This site asks a binder to cover a hydrophobic patch while accommodating the charges around it: arginines on one side, aspartates and a glutamate on the other. Burying nonpolar surface is generally favorable, but stripping water from a charged group is costly unless a partner takes its place. The target is a DUF934 domain-containing protein from Pseudomonadota, and the design is a 64-residue helical minibinder. All structures and binding effects here are model predictions, not experimental findings.

Target sequence: MALINQSQVIDNVKSVSVSIHEQKIEHIDPSQYASDITEILVDYRPVQFSEKNPPKPQLEADDLVALSNRLGDKKLGIILSGASDYQFLHQDFVKVMPLLSVIVIDFHGFRDGRGYSLAQKIQLHPSYNPAIVLRASGDILPDTLQLLTEVGFSQFDIDDSDFNPSWFDYFVDIKHRYTGRSVTQLPIFAN

Starting binder: SKKEAFLRVLERLRRRAERAGNEILERLVDRVEDIIPYSEEQSDDDLYFLVELTARIVEKKLRQ

Modelled complex:
């Protein structure tokens, strides 16, 4: 995997992803990871427990709080997807948001457009801290980098088989000065 | 349908990108057109935001 921002490959971040399907949260011992691991990413994506109930993460916000007390020098992140239900996350974010250095939104397929709306809703949450890195992962393509950047993603985790330096050509510099011409009009003054 | 209306908006954005000769914006609009019809699990609000986001990008880039 190649982790990039808008200008360069990021070489000083190394993550371990953890999933409750494979192990219990209380059995995760951050002190046992290699010293070059800088981040622990906890899978917080919804799982369908029954057809009658909406899907939800396999762990609770309090489990993340408990893990955060055992991180040592490592940073904490969560993995979400377009299937993540913001209504459930909204309440959890009161406890969880202060713990996070990174939020990963995984795009299961490039045709799954729900991740863009989720990123927007997260950034509007009252507990959101703009120091948190929004990271896109999964099935992301060069021609969607402008969408991801526009909505607020600053890091992109790309499969090594897909990444090459030409991906940087897709980032649009939107910091150019506005020359006073605009096609957008205020609604009350529109023709 | 709502999806048909979204696709008509995207067609207008594509024409603007084509007239400007901006290949990267053309690819962006093409990609968004692939997303719109795909999944019933995407709400109309999700798709509306995606189309609005696309229009915002095209507007900003072509003003330059």
């Amino acid at each position: 995997m190649a982790l990039i921002n808008q200008s360069q490959v990021i070489d000083n971040v190394k993550s371990v992803s953890v999933s409750i399907h494979e192990q219990k949260i209380e059995h995760i011992d951050p002190s046992q990871y290699a010293s070059d691991i800088t981040e622990i990413l906890v899978d917080y994506r919804p799982v369908q427990f029954s057809e009658k109930n909406p899907p939800k993460p396999q762990l609770e916000a309090d489990d993340l709080v408990a893990l955060s007390n055992r991180l040592g020098d490592k940073k904490l992140g969560i993995i979400l997807s377009g299937a993540s239900d913001y209504q459930f996350l909204h309440q959890d974010f009161v406890k969880v948001m202060p713990l996070l250095s990174v939020i990963v939104i995984d795009f299961h397929g490039f045709r799954d457009g729900r991740g863009y709306s989720l990123a927007q809703k997260i950034q509007l949450h009252p507990s959101y801290n703009p120091a948190i890195v929004l990271r896109a992962s999964g099935d992301i393509l060069p021609d969607t980098l402008q969408l991801l950047t526009e909505v607020g993603f600053s890091q992109f985790d790309i499969d090594d088989s897909d990444f090459n330096p030409s991906w940087f050509d897709y980032f649009v510099d939107i910091k150019h000065r506005y020359t006073g011409r605009s096609v957008t009009q205020l609604p009350i003054f529109a023709n | 349908s709502k999806k048909e209306a979204f696709l008509r908006v995207l067609e207008r954005l594509r024409r603007r990108a084509e007239r400007a000769g901006n290949e990267i914006l053309e690819r962006l609009v093409d990609r968004v057109e692939d997303i719109i019809p795909y999944s019933e699990e995407q709400s109309d609000d999700d798709l509306y935001f995606l189309v609005e986001l696309t229009a915002r990008i095209v507007e900003k880039k072509l003003r330059q």

Each variant is made from the running best, initially the starting binder, and its swaps carry forward only if predicted binding improves. Swaps are always in the binder, and every residue numbered above 100 belongs to the target.

## Variant 1: D34E

Binder D34, in helix 2, only grazes target F110 and R111. With D34E on the binder, predicted affinity increases relative to the start.

E34 rests against F110 and forms a salt bridge with R111, while binder R27 gains a bridge to D143. The extra methylene probably helps the side chain reach ring and charge together. D34E carries forward.

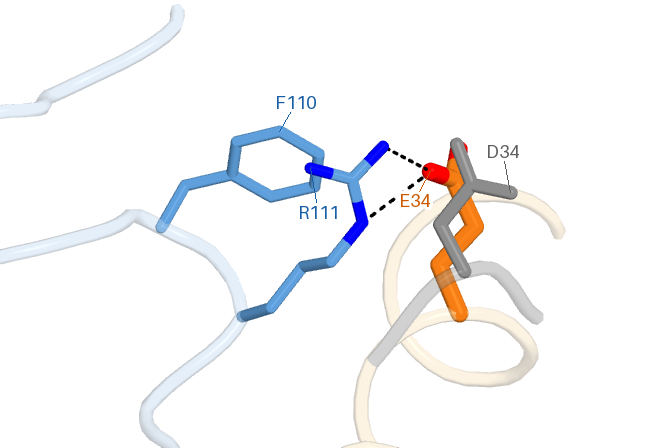
D34E beside target F110 and R111, with the old side chain gray, the new one orange and target residues blue. Throughout, dashed lines are the polar contacts of just the one model drawn; the description keeps to bonds found in a majority of the models.

## Variant 2: R27Y

R27, in helix 2, lies against target Y170 and pairs with D143. Modelled binding after R27Y deteriorates.

Y27 still touches D143, but the salt bridge and the Y170 contact are gone. A neutral, rigid ring seems a poor substitute for a flexible cation beside this carboxylate.

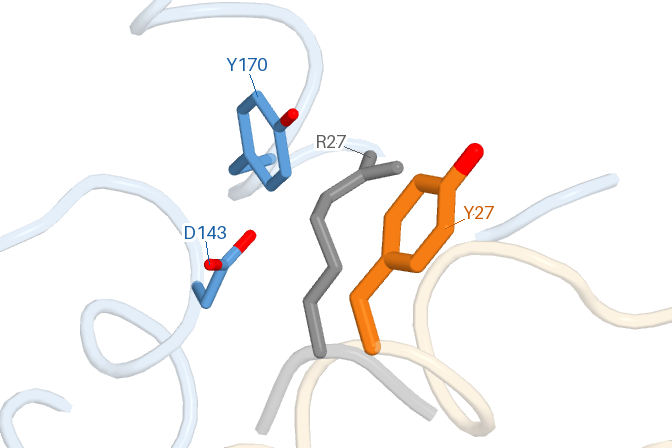
R27Y with target D143 and Y170.

## Variant 3: D46T

D46, in helix 3, contacts target R114 and hydrogen-bonds to S117. The affinity prediction for D46T shows no real departure from the running best.

T46 gives up R114 but keeps the bond to S117, suggesting that a small polar group can serve here without a negative charge.

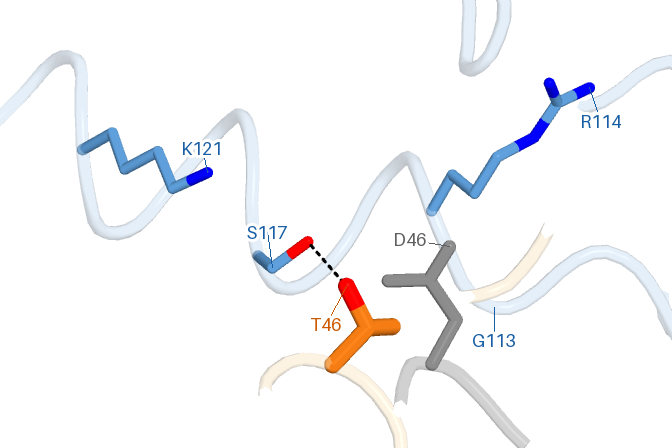
D46T with target G113, R114, S117 and K121.

## Variant 4: E41A+D46V

Loop residue E41 forms a salt bridge with target R114, and D46 touches R114 and bonds to S117. With E41A+D46V, predicted affinity falls far below the running best.

A41 hardly reaches R114. V46 sits against G113, R114 and S117, but its side chain cannot hydrogen-bond. Removing both acids may leave this polar patch poorly satisfied, though their separate effects are unknown.

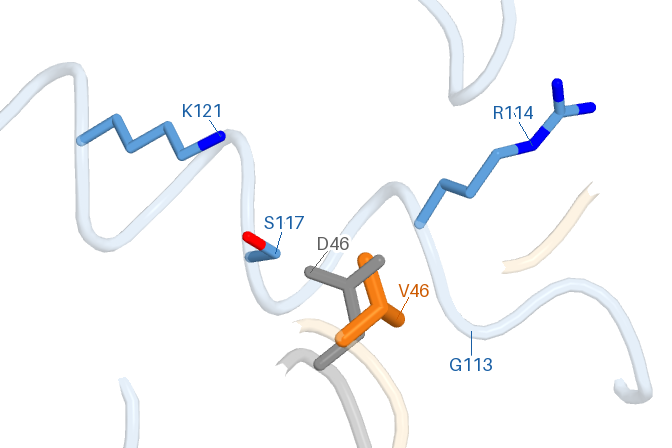
D46V with target G113, R114, S117 and K121.

## Variant 5: R31H

R31, in helix 2, stretches across target L141, D143 and T144, forming a salt bridge with D143. Computed binding after R31H deteriorates sharply.

H31 bonds to the F110 backbone and touches F110 and T144, and the binder shifts on the target. Shorter and mostly neutral, histidine apparently cannot replace arginine's reach and charge.

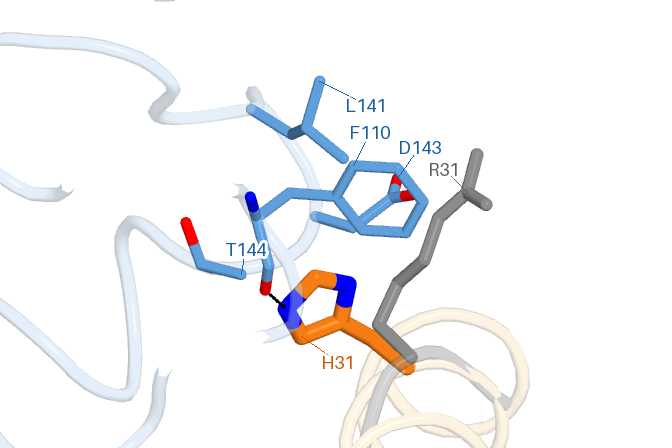
R31H with target F110, L141, D143 and T144.

## Variant 6: E41Y+K61M

E41 pairs with target R114, while K61, in helix 3, leans on D173. The affinity prediction for E41Y+K61M stays level with the running best.

Y41 lies against R114, and M61 touches V172 and D173. The E41 salt bridge looks replaceable when other contact remains, although one swap could be offsetting the other.

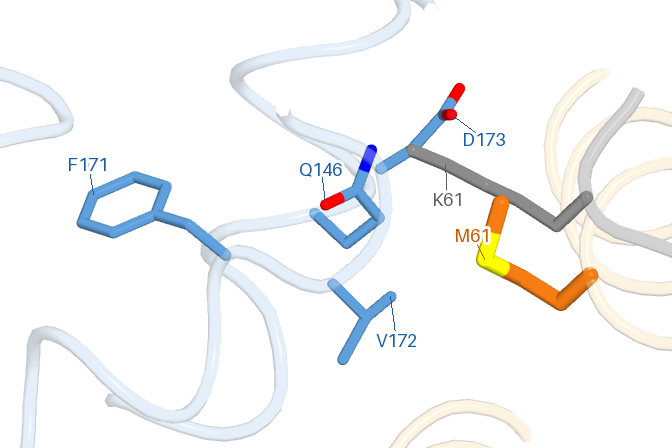
K61M with target Q146, F171, V172 and D173.

## Variant 7: F49L

F49, in helix 3, covers target Y116, S117, Q120 and V151. With F49L, predicted affinity roughly matches the running best.

The binder repositions, and L49 keeps all those neighbors except V151. Hydrophobic bulk appears to matter more here than aromaticity.

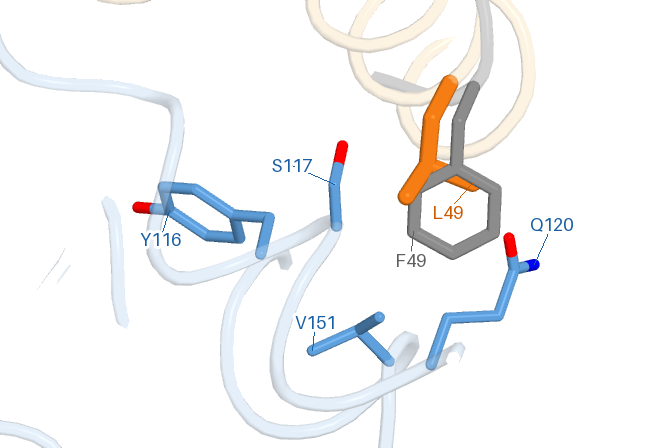
F49L with target Y116, S117, Q120 and V151.

## Variant 8: E34D+E41G

E34 touches target F110 and pairs with R111, and E41 pairs with R114. Modelled binding after E34D+E41G weakens.

D34 manages a bridge to R111 but loses F110, G41 has no stable partner, and binder R27 loses D143. Undoing the earlier beneficial swap plausibly contributes, and glycine may also loosen the loop.

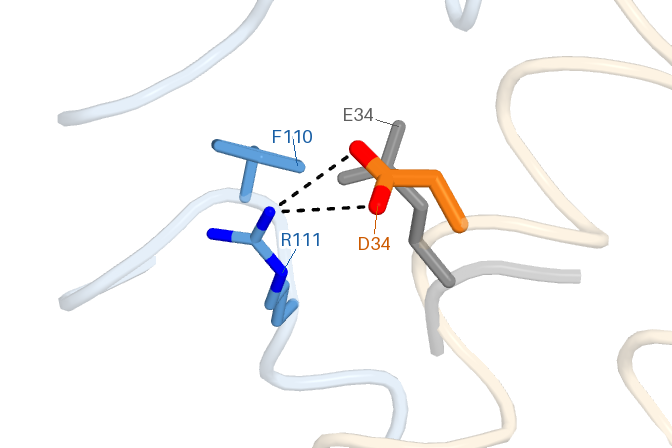
E34D with target F110 and R111.

## Variant 9: L28T

L28, in helix 2, meets target L147. The affinity prediction for L28T is essentially unchanged from the running best.

T28 retains L147 and adds a hydrogen bond to the D143 backbone, while binder L50 loses L147. The new bond may only repay the cost of desolvating a hydroxyl.

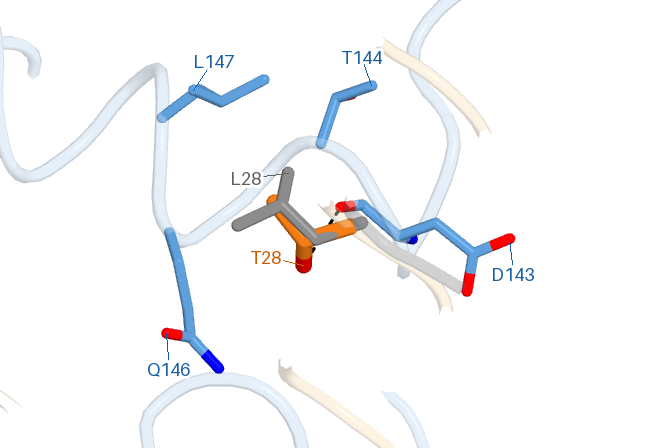
L28T with target D143, T144, Q146 and L147.

## Variant 10: R27H+I57R

R27 engages target D143 and Y170, while I57, in helix 3, rests on Q146, L147 and E150. With R27H+I57R, predicted affinity decreases relative to the running best.

H27 loses Y170 and the bridge to D143. R57 bonds to Q146 and pairs with E150 but leaves L147, and binder R56 loses its own E150 bridge. The losses at position 27 echo R27Y, though either swap could contribute.

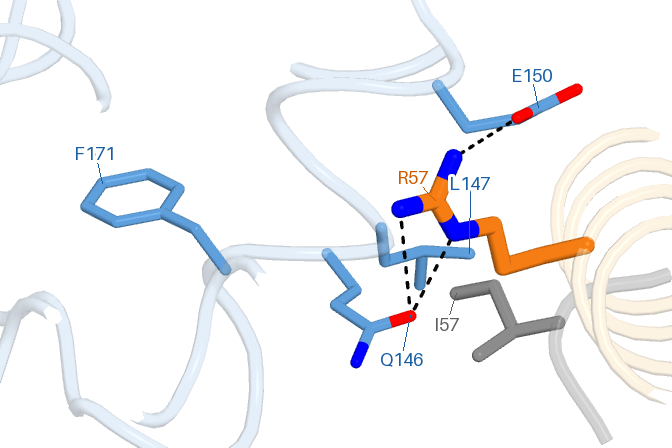
I57R with target Q146, L147, E150 and F171.

## Variant 11: D46L+L50A

D46 contacts target R114 and bonds to S117; L50, a turn along helix 3, touches Y116 and L147. Computed binding after D46L+L50A deteriorates severely.

The binder cannot be placed reliably, so there are no new contacts to interpret. Losing a hydrogen bond and hydrophobic bulk together is a plausible cause.

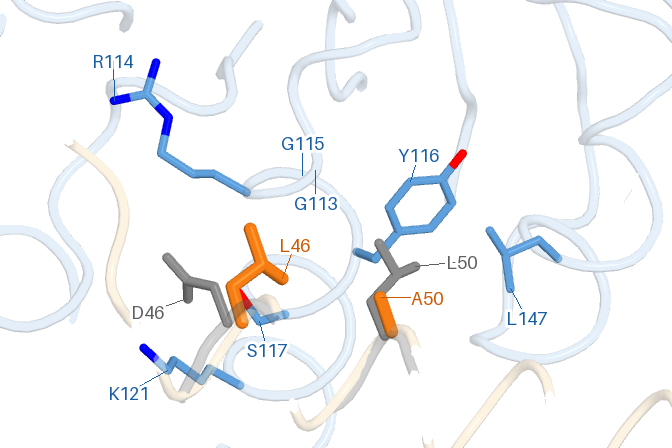
D46L+L50A laid onto the earlier design's pose, near target R114, Y116, S117 and L147.

## Variant 12: I57K

I57 sits against target Q146, L147 and E150. The affinity prediction for I57K shows no clear departure from the running best.

K57 keeps Q146 and E150, exchanging the L147 contact for a salt bridge with E150. Gain and loss probably cancel.

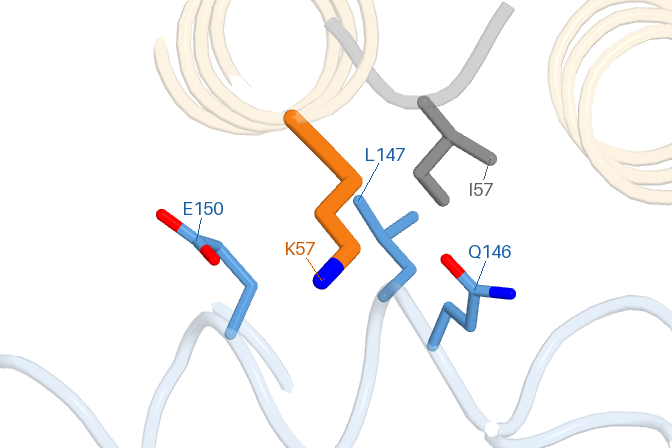
I57K with target Q146, L147 and E150.

## Variant 13: Q42S+L50M

Loop residue Q42 bonds to the target G113 backbone and touches R114, while L50 contacts Y116 and L147. With Q42S+L50M, predicted affinity rises above the running best.

S42 preserves the backbone bond, and M50 settles against G113 and Y116. Binder S39 gains a hydrogen bond to the R111 backbone. A smaller loop residue and a flexible methionine may seat this region better, but neither is tested alone. Both carry forward, joining D34E.

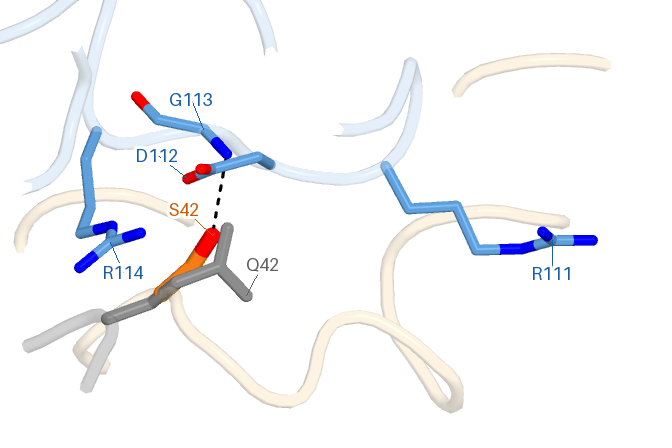
Q42S with target R111, D112, G113 and R114.

## Variant 14: S39G+T54A

Loop residue S39 touches target R111 and bonds to its backbone; T54, in helix 3, merely brushes L147. Modelled binding after S39G+T54A worsens.

G39 loses the bond and most contact with R111, while A54 stays marginal to L147. The contacts point toward the serine, though an effect of T54A cannot be excluded.

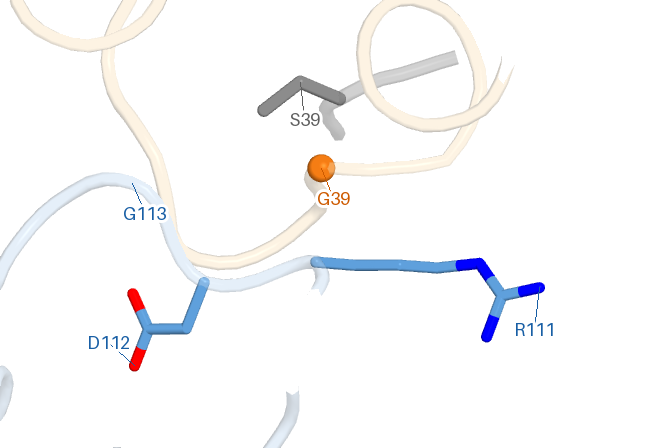
S39G with target R111, D112 and G113.

## Variant 15: K60R

K60, late in helix 3, forms a salt bridge with target E150. The affinity prediction for K60R is on a par with the running best.

R60 makes the same bridge, so either cation seems adequate.

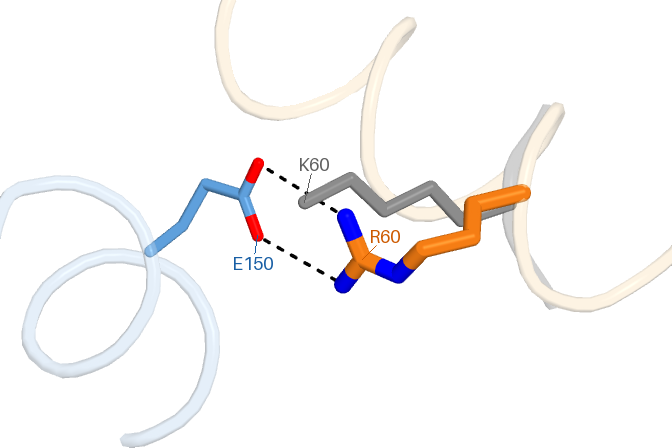
K60R with target E150.

## Variant 16: L28N

L28 still contacts target L147. With L28N, predicted affinity approximately matches the running best.

N28 turns to Q146 and hydrogen-bonds to it, while binder L53 picks up L147 and binder I24 reaches F189. These gains may compensate for the lost leucine.

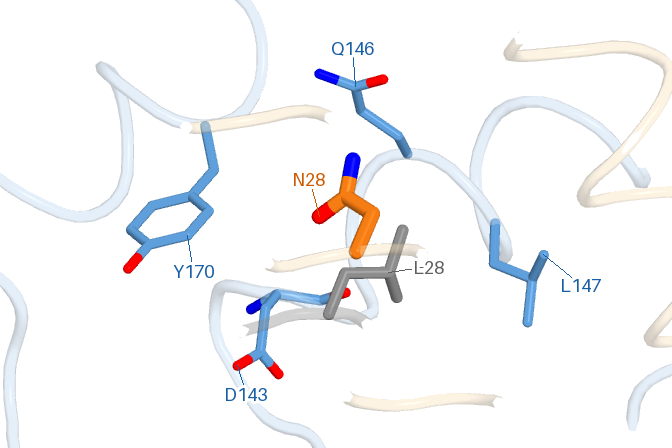
L28N with target D143, Q146, L147 and Y170.

## Variant 17: E18A

E18, in helix 1, makes no persistent contact with the target. Computed binding after E18A remains comparable.

A18 makes none either, as fits a position outside the interface.

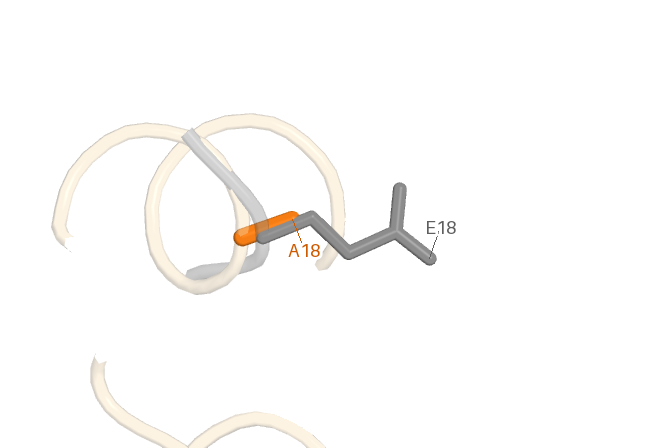
E18A, with no target residue close enough to draw.

## Variant 18: I57V

I57 again starts against target Q146, L147 and E150. The affinity prediction for I57V stays close to the running best.

V57 keeps Q146 and E150 but falls short of L147. Binder L53 takes up that contact, perhaps covering for the missing carbon.

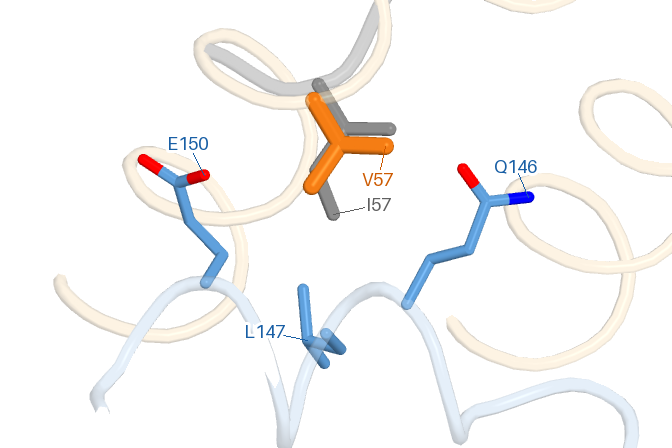
I57V with target Q146, L147 and E150.

## Final design

The overall best is D34E+Q42S+L50M. Its predicted binding is far better than that of the start, and its interface is modelled with confidence.

Final sequence: SKKEAFLRVLERLRRRAERAGNEILERLVDRVEEIIPYSEESSDDDLYFMVELTARIVEKKLRQ

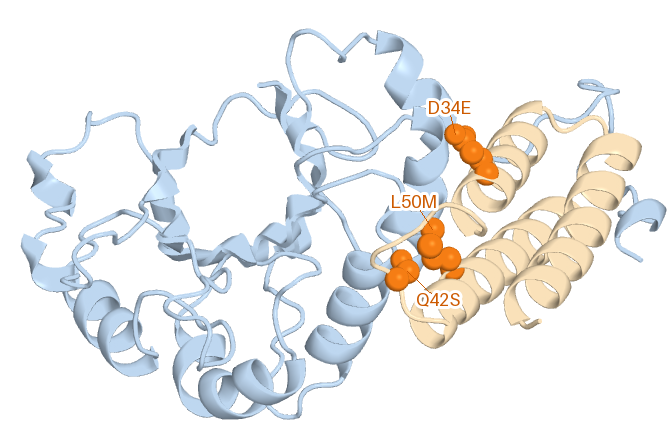
The whole final complex, with the target pale blue, the binder pale orange and side chains changed from the start as orange spheres.

## What this target wants

On binder helix 2, the predictions favor long, charged side chains: R31 against target D143, R27 within reach of Y170 and D143, and glutamate at 34 beside R111. In the following loop, they favor serines at 39 and 42, with hydrogen bonds to the target backbone at R111 and G113, although that evidence comes from paired swaps.

On helix 3, they favor a small hydrogen-bonding residue at 46, aspartate or threonine, facing target S117. Hydrophobic residues at 49, 50 and 53 cover the surface around Y116 and V151, and lysine or arginine at 60 meets E150. Positions 28 and 57 accept several chemistries, but added polar contacts there bring no predicted gain.

The predictions argue against replacing R27 or R31 with the ring side chains tried. They also disfavor the combinations that put glycine in the loop, or that make position 46 hydrophobic while trimming 41 or 50 to alanine.